Changing a nanobody against an HMA domain-containing protein

The target was an HMA domain-containing protein from unclassified Elusimicrobiota.

Target sequence: MLGGMNLTALALFACLAAPVGAAPDVKDYAKLPPGRYSIEIQGMLSTICARAISAQWSTIPEVEKAAVDFDKGLAVVTIRIDKTLKVSVLRKALKQAERTANLGATYDLRDIHYLPYL

Starting nanobody: QVQLVESGGGPVEAGGSLRLSCAASGRTRSINFFAWFRQAPGKEREFLSVLLWSRDRTSIADSVKGRFTMSRDPAKITVYLQMNGLKPEDTAVYYCAAARPSEYFRVRSVADYYDWGQGTQVTVSS

All structures and binding outcomes described here were computed rather than measured.

1. R55K changed an arginine in the nanobody's CDR2 loop that formed a salt bridge with target D71. Computed binding went up, and this design became the template. Lysine kept the bridge and also rested against D71, so the shorter side chain may have fitted better. Elsewhere, binder E103 gained a backbone hydrogen bond to target S46, while binder S59 lost its bond to the backbone of target T106.

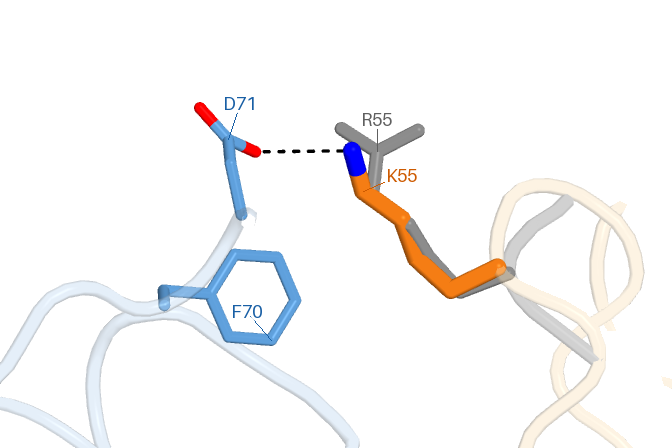
R55K beside target F70 and D71, with the old side chain in gray, the new one in orange and target residues in blue. In every panel, a dashed line is a polar contact in that particular model; some don't hold up in repeat predictions, and the text doesn't count them.

2. K55R+D56G reversed the change at the salt bridge to target D71 and replaced a neighboring aspartate that had no steady target contact. The predicted effect was strongly negative, with no reliable bound pose. Since the starting design had formed an interface with R55, glycine was the likelier cause, perhaps by loosening CDR2.

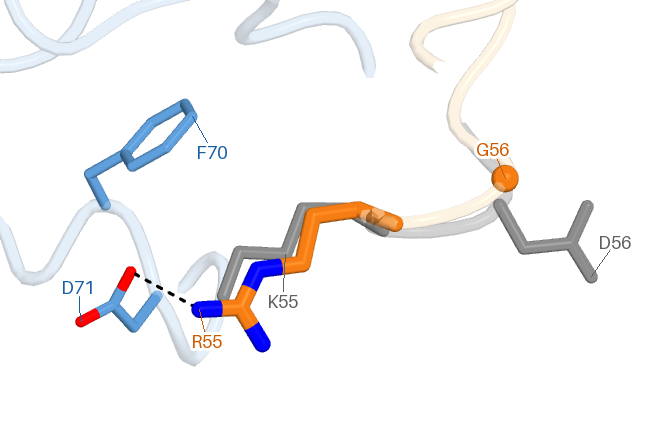
K55R+D56G near target F70 and D71.

3. V107Y enlarged a CDR3 valine that lay against target L45 and G104 and shared a backbone hydrogen bond with target L103. Computed binding went down. Tyrosine kept that bond and touched target L45, L103 and A105, but not G104. Its rigid, polar-tipped ring may have been a poor match for this aliphatic patch.

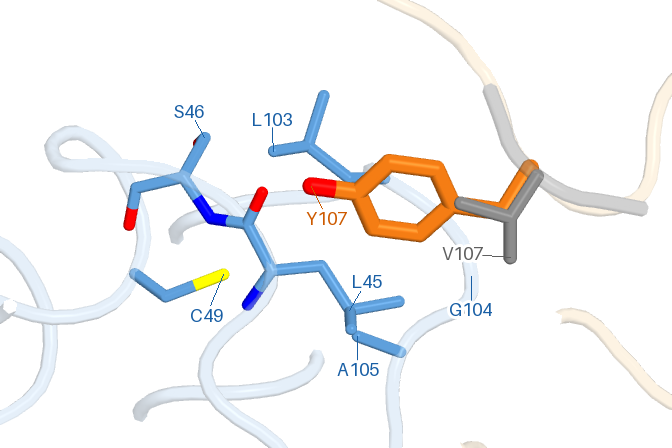
V107Y among target L45, L103, G104 and A105.

4. R106H replaced a CDR3 arginine that only grazed target N102 and L103. The predicted effect was neutral, so the template stayed. Histidine sat more closely against both and hydrogen-bonded to the backbone of target G104. Binder S59 regained its lost bond while binder E103 gave up its new one, so gains and losses may have canceled.

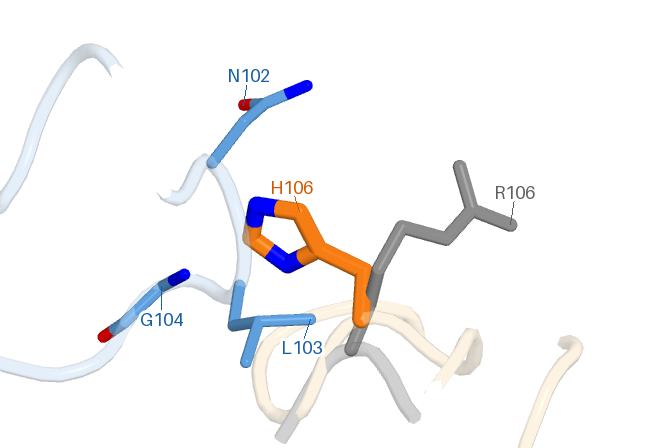
R106H beside target N102, L103 and G104.

5. L52I swapped the CDR2 leucine resting on target L45 for its isomer. Computed binding fell sharply, and the nanobody could not be placed with confidence. Both side chains are hydrophobic and equal in size, which suggested that shape mattered here.

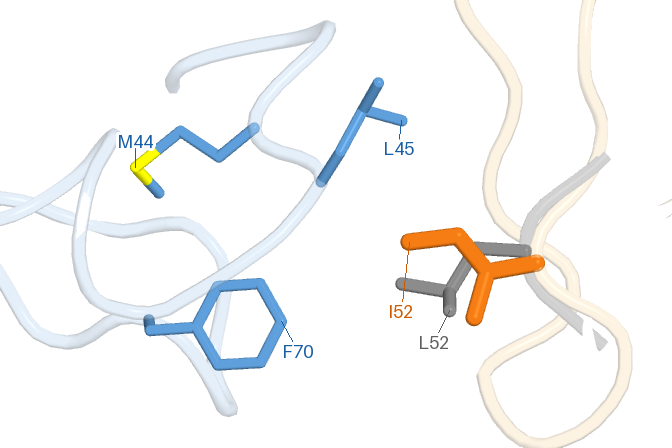
L52I near target M44, L45 and F70.

6. F33A+R106M changed two residues with only faint contacts: F33 in CDR1 with target L45, and R106 with target N102 and L103. The pair had a large negative predicted effect and gave no dependable pose. Removing the ring might have undermined the binding loops, but neither change was tested alone.

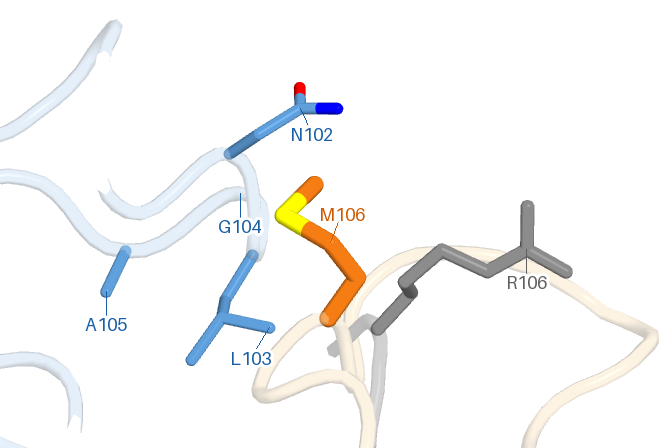
R106M laid onto the template's pose, with target N102, L103, G104 and A105.

7. L52F put an aromatic ring in place of the leucine touching target L45. Computed binding went far down. No convincing complex emerged, possibly because phenylalanine was too bulky for the space leucine had filled.

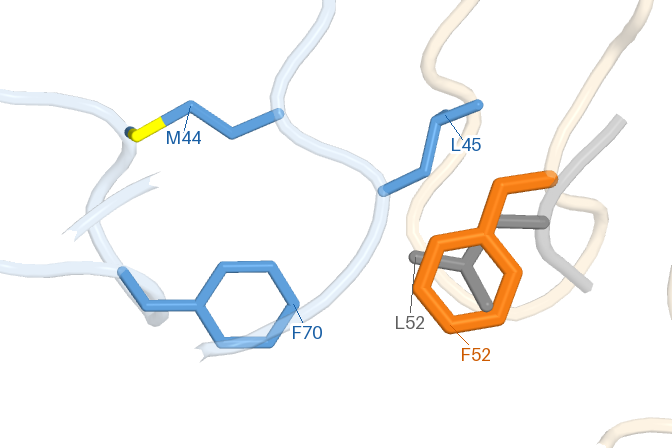
L52F alongside target M44, L45 and F70.

8. K55S+Y104T replaced the lysine paired with target D71 and a CDR3 tyrosine that leaned on target I48. The predicted effect was heavily negative, leaving the pose uncertain. Serine cannot form a salt bridge and threonine offers much less surface than tyrosine, so either loss could have contributed.

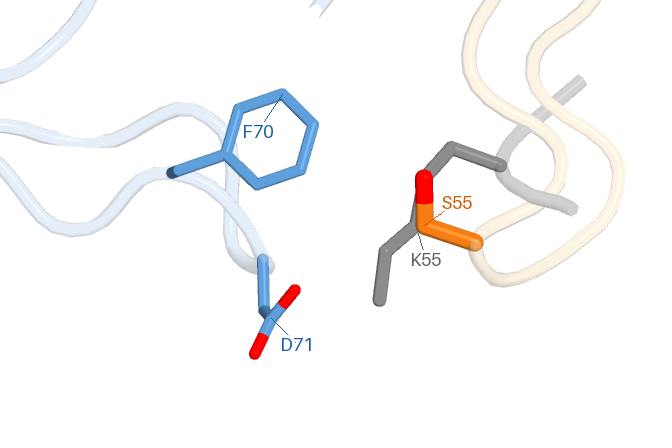
K55S next to target F70 and D71.

9. L52V+R106Y shortened the leucine on target L45 and replaced the arginine skimming target N102 and L103. Computed binding held about level, and neither change was kept. Valine still touched target L45, joined by binder V50, and tyrosine lay against target N102, L103 and G104. Binder K55 and R57 both picked up target F70, but lost the salt bridge to target D71 and a hydrogen bond to target M44, respectively. Added packing may have offset the lost polar contacts.

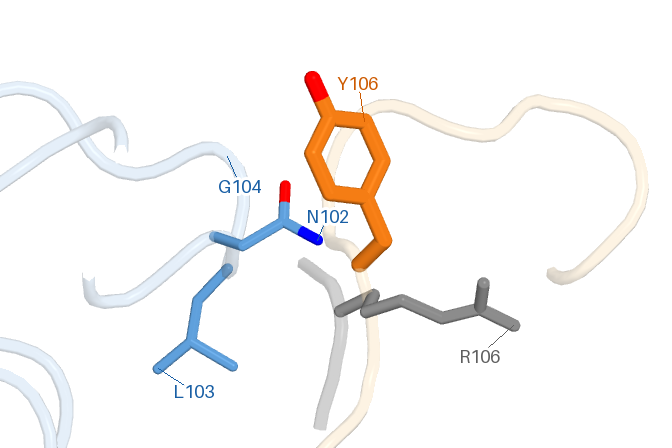
R106Y with target N102, L103 and G104.

10. S59N+V107L changed a CDR2 serine hydrogen-bonded to target T106 and the valine on target L45 and G104. The predicted effect was positive, and both changes entered the template. Asparagine kept the bond, added others to the backbone of target G43 and T106, and touched target L45 and A105. Leucine held the backbone bond to target L103 and nestled among target L45, L103 and A105. Either the amide's reach or the larger aliphatic surface could have helped.

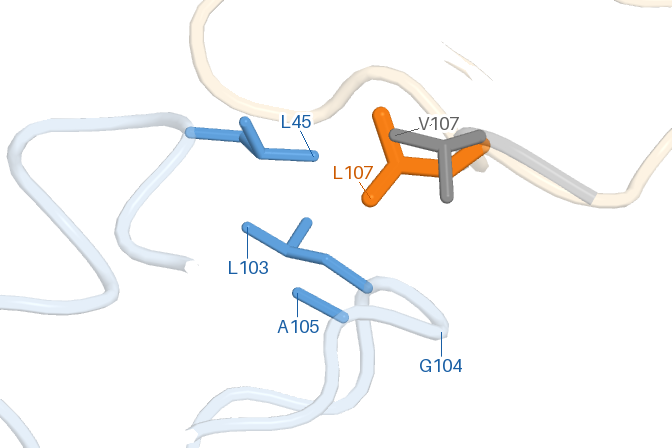
V107L among target L45, L103, G104 and A105.

11. P101K replaced a CDR3 proline that made no consistent contact with the target. Computed binding was essentially unchanged, and the template kept its proline. Lysine found no partner either, which probably explained the indifference.

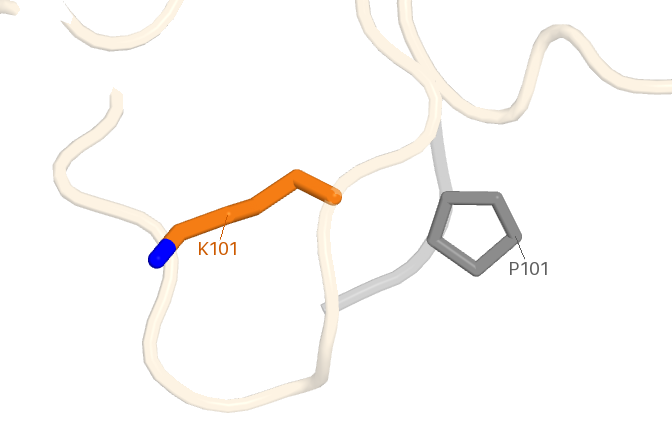
P101K, with no target residue close enough to draw.

12. F33W+R106H enlarged the ring that brushed target L45 and replaced the arginine that now only brushed target L103. Computed binding dropped steeply. Tryptophan settled against target L45, while histidine touched target L103 and G104 and hydrogen-bonded to the latter's backbone. Binder K65 gained a bond to target T106, and binder K55 lost its packing against target D71. These contacts did not explain so large a drop.

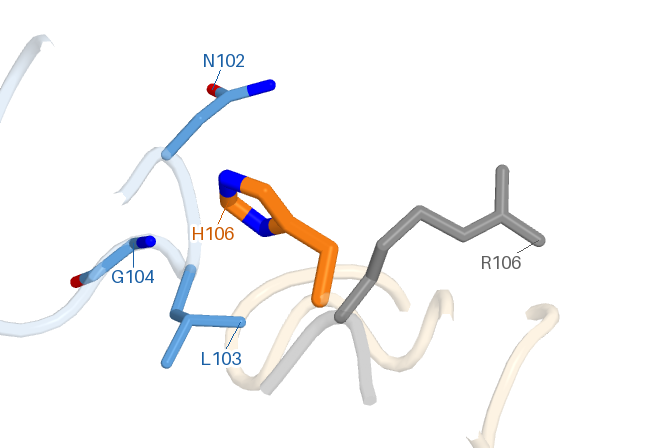
R106H near target N102, L103 and G104.

13. F105I+D112F changed two CDR3 residues: F105 made only glancing contact with target L103, and D112 had no steady contact. The predicted effect was strongly positive, making this the new template. Isoleucine packed against target L103 and binder R106 hydrogen-bonded to the backbone of target N102, although binder E103 and Y104 let go of target I48. A better fit around target L103 was a plausible reason. F112 had no steady target contact but might have influenced the loop's shape, so neither change could take sole credit.

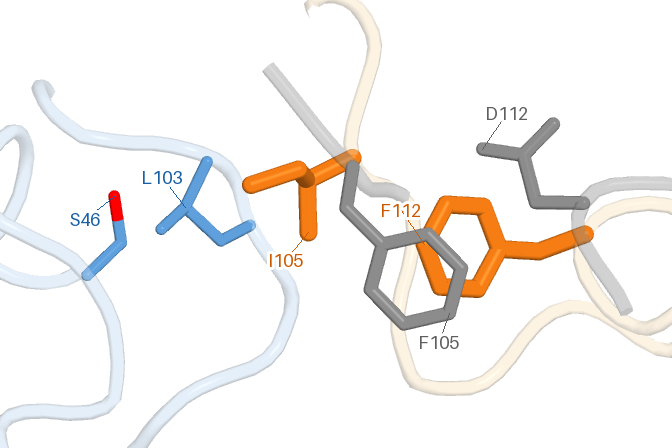
F105I+D112F with target S46 and L103.

14. P101K+R106H replaced the noncontacting proline and the arginine now bonded to the backbone of target N102. Computed binding went down, although each change alone had been neutral on an earlier template. Lysine again found no partner. Histidine touched target L103 and G104 and bonded to the G104 backbone instead, while binder I105 lost its packing on target L103. The pair may have disturbed the loop's new fit.

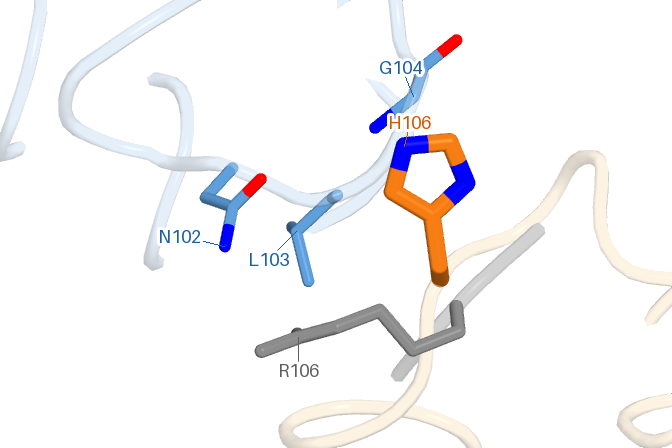
R106H alongside target N102, L103 and G104.

15. R57T+I105L replaced a CDR2 arginine hydrogen-bonded to the backbone of target M44, F70 and D71, along with the isoleucine on target L103. A strongly negative predicted effect followed, with no trustworthy pose. Threonine was probably too short to span those backbone groups, though this trial alone could not separate the changes.

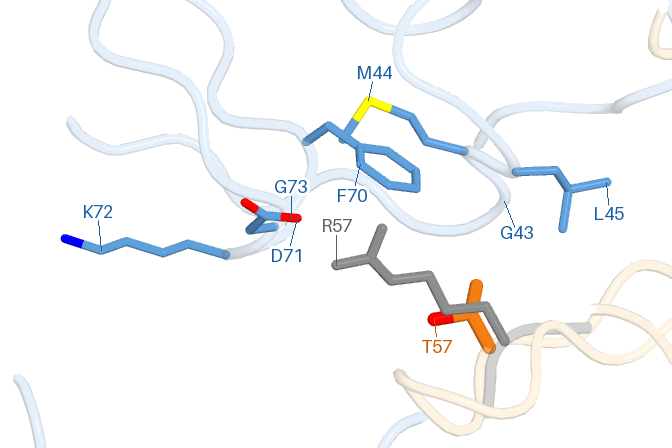
R57T near target G43, M44, L45, F70 and D71.

16. F33W, this time alone, enlarged the phenylalanine at the edge of target L45. Computed binding stayed about the same, and the change was not kept. Tryptophan hydrogen-bonded to the backbone of target L45, but binder N59 lost its bond to target G43 and binder L107 came off target A105, apparently an even trade.

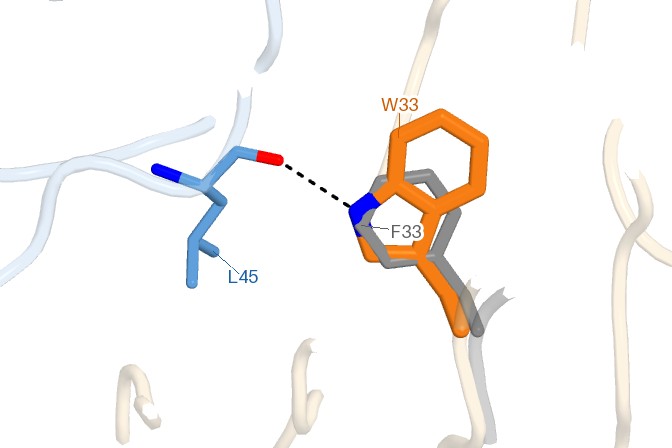
F33W beside target L45.

17. I105L, also alone, moved the branch point of the side chain resting on target L103. The predicted effect was negative. Leucine still touched target L103, but binder L107 lost contact with target A105, suggesting that shape at position 105 affected nearby packing. This milder setback also pointed to R57T as the main cause of the collapse in trial 15.

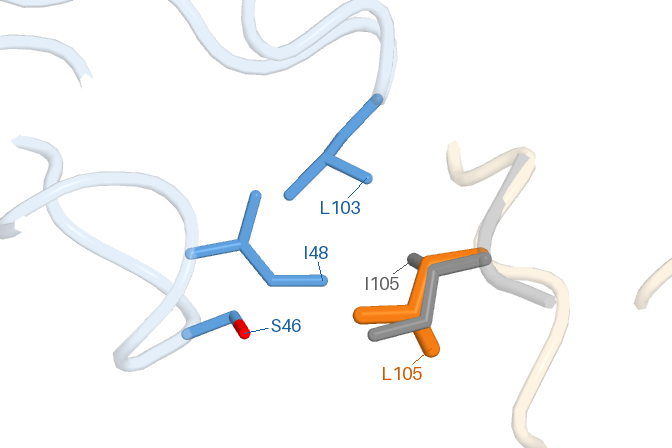
I105L with target S46, I48 and L103.

The best design came from trial 13 and carried R55K+S59N+F105I+V107L+D112F. Its computed binding was far above that of the starting nanobody, and its interface was predicted with confidence.

Final nanobody: QVQLVESGGGPVEAGGSLRLSCAASGRTRSINFFAWFRQAPGKEREFLSVLLWSKDRTNIADSVKGRFTMSRDPAKITVYLQMNGLKPEDTAVYYCAAARPSEYIRLRSVAFYYDWGQGTQVTVSS

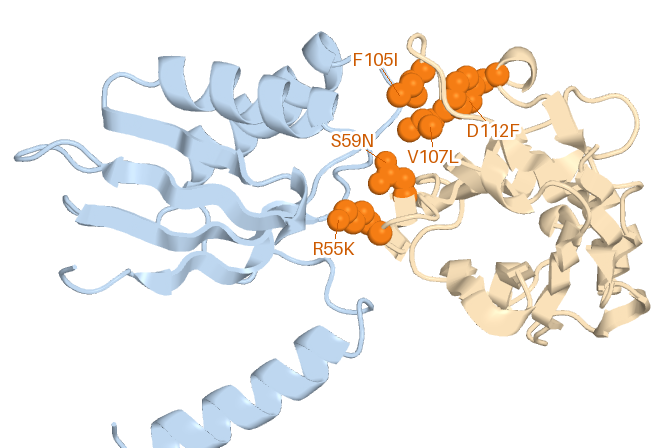
The whole final complex, with the target in pale blue, the binder in pale orange and side chains that differ from the start as orange spheres.

Against this target, the predictions favored aliphatic packing around target L45 and L103, supported by hydrogen bonds to exposed backbone. In the binder's CDR2, that meant leucine at 52 against target L45, lysine at 55 for the salt bridge to target D71, a long arginine at 57 for the backbone of target M44, F70 and D71, and asparagine at 59 for that of target G43 and T106. In CDR3, it meant I105 and L107 against target L103, with R106 and R108 bonding to the backbone of target N102 and G104, respectively. N59 arrived with L107, and F112 with I105, so their separate shares of the gains remained uncertain.

The predictions disfavored isoleucine or phenylalanine at binder position 52, tyrosine at 107 and leucine at 105, and probably glycine at 56 and threonine at 57. F33A+R106M and K55S+Y104T were also pairs to avoid, as were both pairs containing R106H. Extra contacts at binder positions 33 and 106 did not raise computed binding when those residues were changed, and each time they came with losses elsewhere in the interface.